# A nanobody against a P2X purinoceptor 7-like protein

The starting design was a 117-residue nanobody that had no reliably modelled position on its target, a P2X purinoceptor 7-like sequence from Clupeocephala, possibly a single domain. All structures described here were computed, and the binding outcomes are predictions drawn from them, not measurements.

Target: MDPNASFDTEEVEHEYSNAYDGPQPYNYEPARRPRDQEHPRIRRNNGHRREIELWCEENQWRTGQLSWCLCGECQPMTSAVESMCCREVEPFWALVENLTPRPDITCLTLHPGFEACCLNPFVLQIAYMNFRQEHGPLQASRHEQYRYTAYRQVIRWAYGVLGRHIRKPLPSCVVSAIRRQFPEEGGGIYKGFEWPHFGDDQ

Starting design: QLQLVESGGGLVQAGGSMRLSCAASGFTLIEAAGWHRQAPGKQRELVAKIGRLSIYYDDSVKGRFTISRDNTKNTVYLQMNSLKVEDTAVYYCAAITIEDGDIYRYWGQGTQVTVSS

The predicted pose of the binder on its target:
């Protein structure tokens, strides 16, 4: 296991397992952690990647199918790390729960802030200008620039400021919504989430 | 009583077309719906899904099948064109609904689709 993981979160301390104990034919629920598995206080910069990689080894069954989707907006992914629903990741689902009154929506991608901040090309153009001022231009197509900027927007919205070496995987529904709005031009293939490289340059 | 009832199945020649319907009675709101199929001796597999903003198709049916929904009738459709013998299966409708913040998933009883060569 590579300890370069950038994901350090109290995953699923929210009790979403309680929200889906109803329909008889629901055949493939992801295993819910017991309440007392609520993590120790795991620091974001250590051990996080290893926890996600271990989870992925145990959750390969999720790839290529959607029995684990609770929000209705996910798509099958080729990797386990992105084969999760926004409702399974507390920082993302909290954005919906923090609305007052709490809306009757099932997915973060239905949140009006998601459309406004992560799918609006004018907002993304301004956010990209801020990125460019601090980091220089991204050598990428216009749609790639929009997608990258949207990914940054949603991560910042859910997690706030992250350390330079910390990356967080996005839920299937979030990735899919962004890629639907800004599709690959010229038939490129989505390569999925990649961990940062922490060698002498990271 | 909440119920999903599939209809429209039957026998069809290869290359033909068929439209499945899934009527949802007793539901106030369906968030997402889909069609699964199970061929003899195989596991049930997802064929197509429609959410509020997203549509998914399995690679084996892309370009041939179209999922749609009519919210005024609470009905989900699967239009199946250019049918192949390997599309023969029992087709099941599934729906995800929300009630007072809780999420429920329901299945229909299934309808047989048989594609003859």
């Amino acid at each position: 296991m590579d300890p370069n993981a950038s994901f350090d979160t109290e995953e699923v301390e929210h009790e979403y397992s309680n929200a889906y104990d109803g329909p008889q034919p629901y055949n493939y629920e992801p295993a819910r952690r017991p309440r007392d598995q609520e993590h120790p206080r795991i620091r974001r910069n250590n051990g996080h990647r290893r926890e996600i990689e271990l989870w992925c080894e145990e959750n390969q069954w999720r790839t290529g199918q959607l029995s684990w989707c609770l929000c209705g907006e996910c798509q099958p992914m080729t990797s386990a790390v992105e084969s999760m629903c926004c409702r399974e990741v507390e920082p993302f689902w909290a954005l919906v729960e923090n609305l007052t009154p709490r809306p009757d929506i099932t997915c973060l991608t239905l949140h009006p802030g998601f459309e406004a901040c992560c799918l609006n090309p004018f907002v993304l153009q301004i956010a990209y200008m801020n990125f460019r001022q601090e980091h220089g231009p991204l050598q990428a197509s216009r749609h790639e620039q929009y997608r990258y900027t949207a990914y940054r927007q949603v991560i910042r919205w859910a997690y706030g400021v992250l350390g330079r070496h910390i990356r967080k995987p996005l839920p299937s529904c979030v990735v899919s919504a962004i890629r639907r709005q800004f599709p690959e031009e010229g038939g490129g293939i989505y390569k999925g989430f990649e961990w940062p490289h922490f060698g002498d340059d990271q | 009583q909440l119920q999903l009832v599939e209809s429209g199945g039957g026998l069809v020649q290869a290359g033909g077309s068929m439209r499945l319907s899934c009527a949802a009675s007793g539901f106030t709101l369906i968030e997402a719906a889909g069609w699964h199929r199970q061929a003899p001796g195989k596991q049930r597999e997802l064929v197509a899904k429609i959410g509020r903003l997203s549509i998914y198709y399995d690679d084996s049916v892309k370009g041939r099948f179209t999922i749609s929904r009519d919210n005024t009738k609470n009905t989900v459709y699967l239009q199946m064109n250019s049918l192949k013998v390997e599309d023969t299966a029992v087709y099941y409708c599934a729906a995800i609904t929300i009630e007072d913040g809780d999420i429920y998933r329901y299945w229909g009883q299934g309808t047989q689709v048989t594609v003859s060569s």

Numbering runs sequentially along each chain and follows no antibody scheme. Residues belong to the binder unless identified as the target's.

## CDR1 and the base of CDR3

The first variant carried I96W in CDR3, where the uncertain pose left the isoleucine's partners unknown. The edit probably impaired binding and was dropped. The variant could not be placed reliably either, so no contacts explained the result.

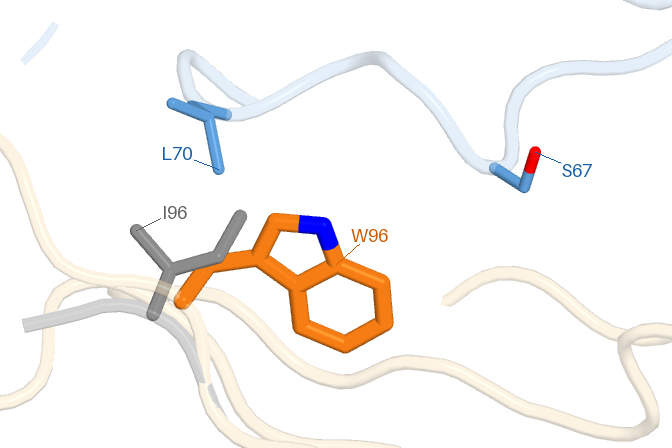
I96W near target S67 and L70, with the old binder laid onto the new pose, the old side chain gray, the new one orange and target residues blue. Here and below, any dashes link polar atoms that lie close in one sampled model; some don't hold up in repeat predictions, and the text doesn't count them.

A32T enlarged a CDR1 alanine whose partners were likewise unknown. It left the predicted hold on the target looser than that of the starting design, which was retained. The pose remained unresolved, as did the reason.

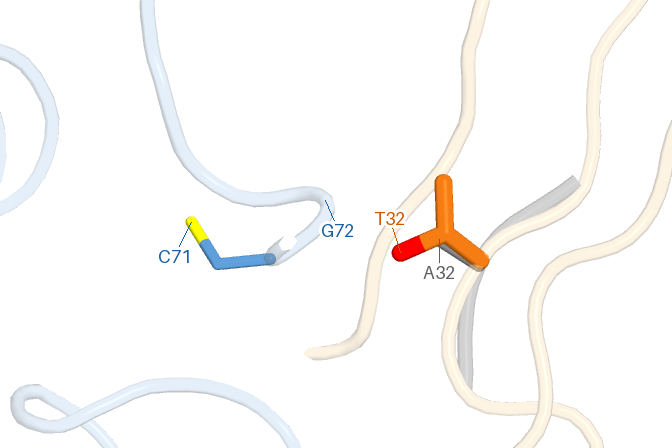
A32T near target C71 and G72, with the old binder laid onto the new pose.

I96L exchanged the still unplaced isoleucine for its isomer. When it was introduced, predicted binding improved, and this variant became the working design. The binder now had a credible pose, with L96 grazing target C69 and G72. Leucine may have fitted where a β-branched side chain or a bulky indole did not.

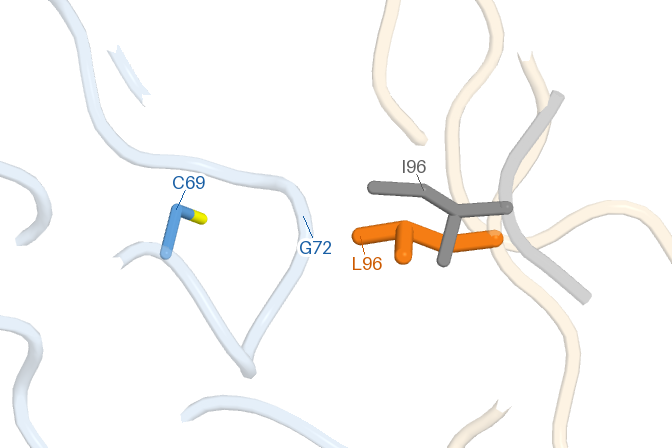
I96L beside target C69 and G72.

## CDR2 and the middle of CDR3

S54E replaced a CDR2 serine that hydrogen-bonded to target E73 through both backbone and side chain. With the working design as the baseline, it sharply lowered predicted affinity and was discarded. The binder lost its defined pose. The longer side chain probably lacked room, and its negative charge near target E73 may have added to the cost.

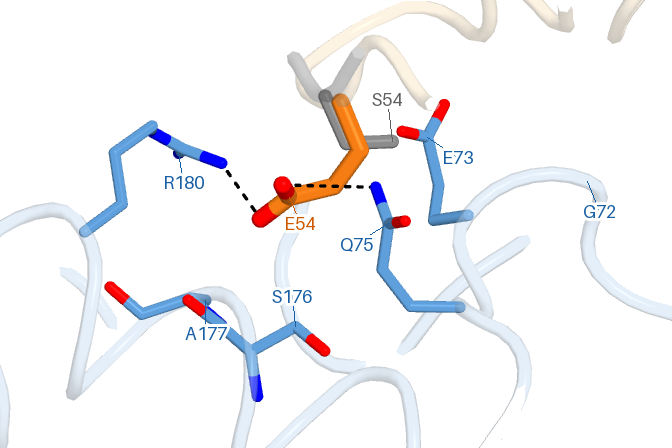
S54E among target G72, E73, Q75 and R180.

D100S removed a charge from a CDR3 position with no lasting target contact. It probably made little difference to binding and was not kept. The pose shifted and R105 came to rest on target S67, but S100 found no steady partner, suggesting that this side chain mattered little.

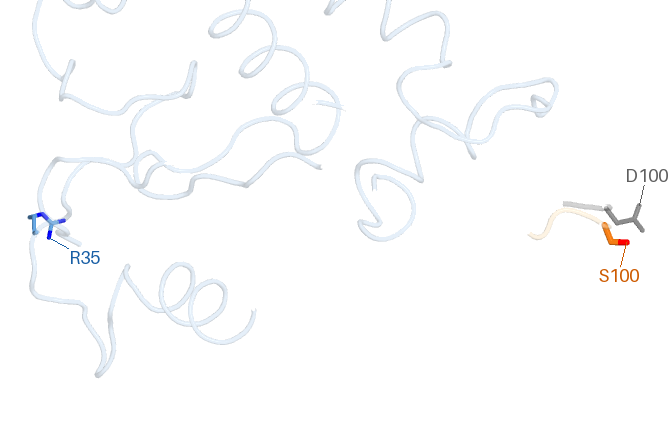
D100S with target R35.

I98K put a positive charge where a CDR3 isoleucine had lain against target T106. It left the modelled hold far tighter than the working design's and was carried forward. K98 formed a salt bridge with target D104, the pose shifted, and L96 settled against target L70. The charge pair and the reseating may both have contributed.

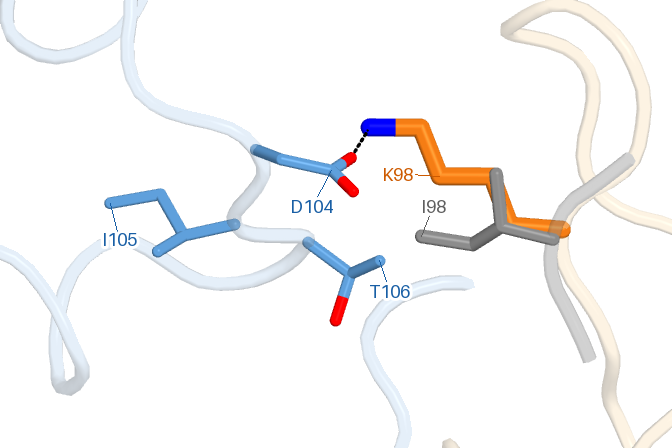
I98K beside target D104, I105 and T106.

## The target loop from G72 to P76

Y56E replaced a CDR2 tyrosine that rested on target Q75 and P76. When it entered the working design, predicted binding declined steeply, so tyrosine stayed. No dependable pose remained. Aromatic rings pack well against proline, and a flexible carboxylate probably could not supply that surface.

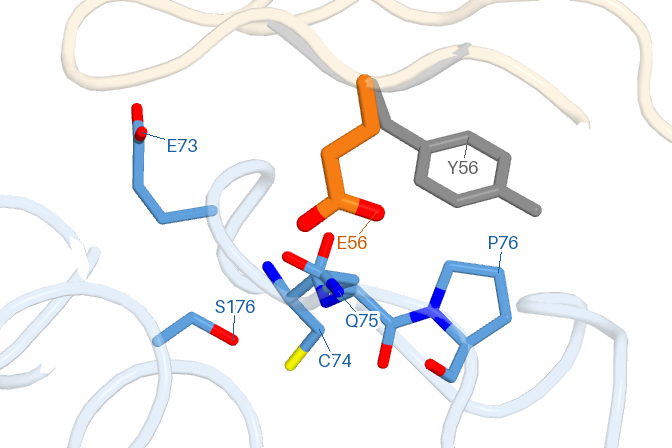
Y56E near target Q75 and P76, with the variant laid onto the earlier design's pose.

G51Y added a ring to a CDR2 glycine that only brushed target G72 and E73. Relative to the working design, it greatly lowered computed affinity and was rejected. The binder could no longer be placed with confidence, perhaps because this close approach left no space for a side chain.

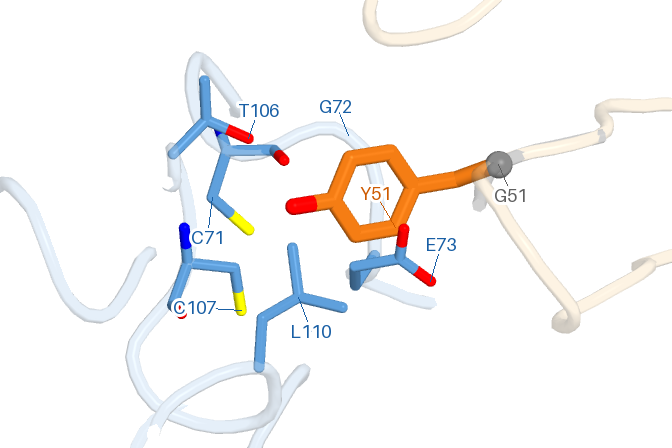
G51Y near target G72 and E73, with the variant laid onto the earlier design's pose.

A32E changed the CDR1 alanine, which by now sat against target G72. It probably impaired binding severely and was set aside. The pose again became uncertain. Together with the earlier threonine, this suggested a site suited to little more than a methyl group.

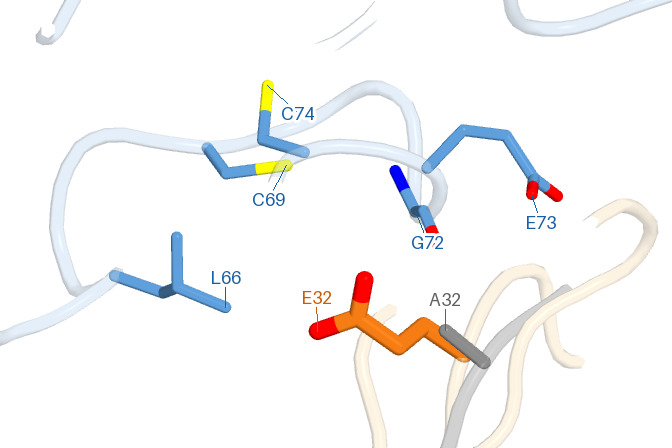
A32E near target C69, G72 and E73, with the variant laid onto the earlier design's pose.

S54A removed the hydroxyl that, along with the serine's backbone, bonded to target E73. It left the predicted hold about as it was, and the working design kept serine. A54 preserved the backbone bond and lay against target E73, so small size seemed to matter more than the hydroxyl.

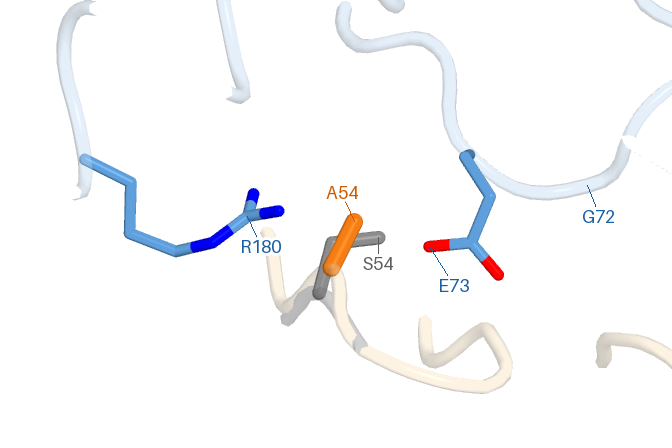
S54A beside target G72, E73 and R180.

## CDR3 and CDR2 near the target's glutamates

G101R gave a long, basic side chain to a CDR3 glycine with no steady partner. Once it was introduced, predicted binding improved, and the edit joined the working design. R101 made a salt bridge with target E97 and a backbone hydrogen bond to target R87. It also lay against target R102, where the new contacts apparently outweighed any repulsion between like charges.

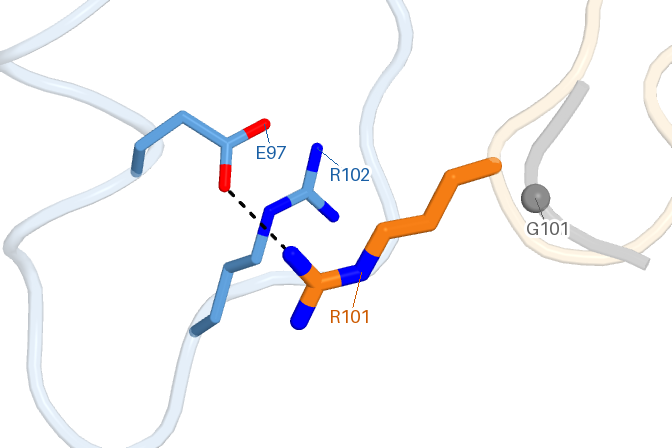
G101R with target E97 and R102.

G51T placed a small, branched residue where glycine had lightly touched target G72 and E73. Against the working design, it lowered expected affinity by a wide margin and was dropped. T51 hydrogen-bonded to and pressed against target E73, while L53 and S54 gained packing with target E73 and R180, respectively. However, R52, L53 and S54 all lost their backbone bonds to target E73, which were probably worth more than the contacts gained.

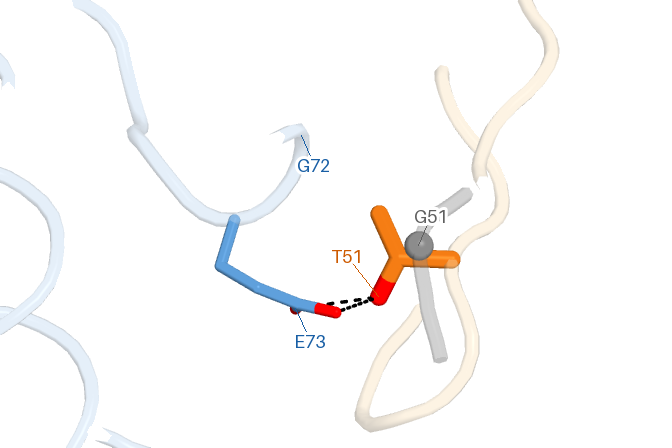
G51T beside target G72 and E73.

S54R set a positive charge in place of the serine bonded to target E73. It probably weakened binding greatly and was not adopted. Yet R54 kept the backbone bond, formed a salt bridge with target E73, hydrogen-bonded to that residue's backbone and to target T109, and packed against target E73, A177 and R180. These contacts alone did not explain the loss. Repulsion from target R180 was one possible cause, and crowding would also account for the glutamate result.

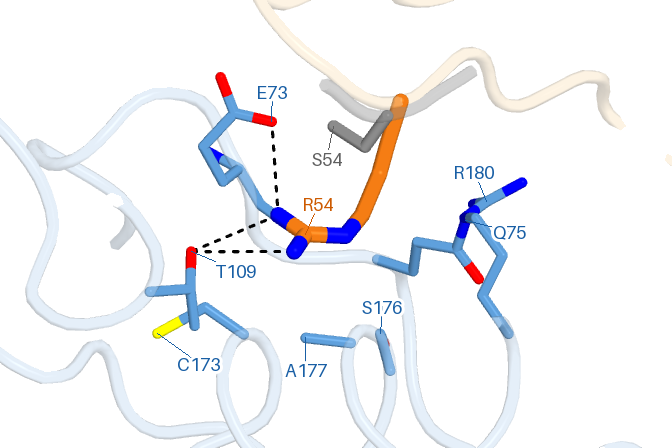
S54R among target E73, T109, A177 and R180.

## The target loops around S67 and T106

R105Y replaced a CDR3 arginine that leaned on target S67 and hydrogen-bonded to the backbone of target S67 and C69. It left the computed hold far looser than the working design's, so arginine stayed. Y105 made no lasting contact, and R101 lost its bond to target R87, although E31 gained one to target T106. Tyrosine presumably could not reproduce the guanidinium group's bonds to the backbone.

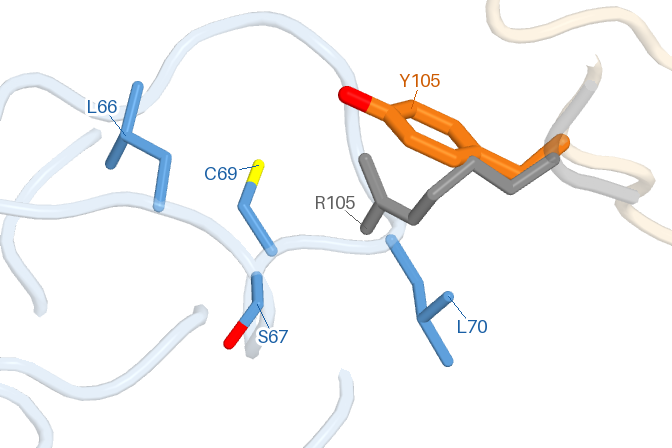
R105Y near target L66, S67, C69 and L70.

E31Q neutralized a CDR1 glutamate that lay against target T106. With this edit in the working design, predicted binding held roughly steady, and it was not carried forward. Q31 kept the packing and added a hydrogen bond to target T106, while R101 lost its bond to target R87. The changes may have offset each other.

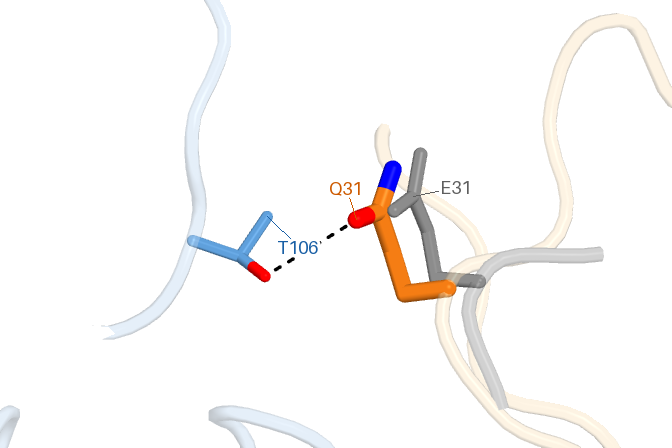
E31Q beside target T106.

R105L substituted an aliphatic side chain for the arginine bonded to target S67 and C69. Compared with the working design, it lowered predicted affinity and was discarded. L105 found no steady partner, L96 lost its packing against target L70, and I103 lost its own against target T106. As with tyrosine, the likely cost was the loss of arginine's reach and hydrogen-bond donors.

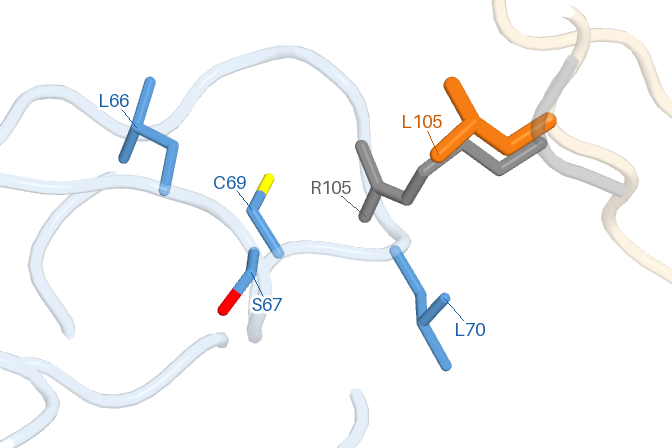
R105L near target L66, S67, C69 and L70.

## The interface as a whole

The best design of the series was I96L+I98K+G101R. It had a confidently modelled interface and was predicted to bind far better than the start.

Final design: QLQLVESGGGLVQAGGSMRLSCAASGFTLIEAAGWHRQAPGKQRELVAKIGRLSIYYDDSVKGRFTISRDNTKNTVYLQMNSLKVEDTAVYYCAALTKEDRDIYRYWGQGTQVTVSS

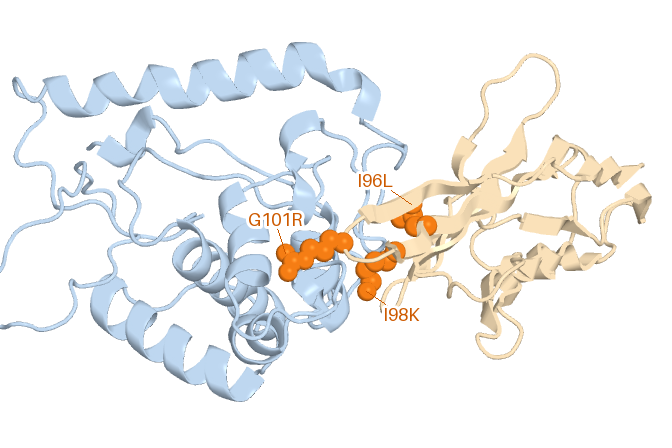
The final complex, with the target pale blue, the binder pale orange and the side chains of I96L+I98K+G101R as orange spheres.

The predictions favored a binder that brought its CDR2 backbone, at positions 52 to 54, up to target E73. Small residues suited that approach: glycine at 51, serine or alanine at 54, and alanine at 32 against target G72. Packing came from the aromatic Y56 on target Q75 and P76, and from leucine at 96 on target L70. In CDR3, the predictions favored long, basic side chains with specific partners: K98 for target D104, R101 for target E97, and R105 for the backbone of target S67 and C69. Positions 31 and 100 each tolerated the neutral replacement tried.

They disfavored larger residues at 32, 51 and 54, tryptophan at 96, glutamate at 56, and tyrosine or leucine at 105. Extra side-chain contacts around target E73 were no guide to predicted affinity, since the variants with threonine at 51 or arginine at 54 gained them and still fared far worse.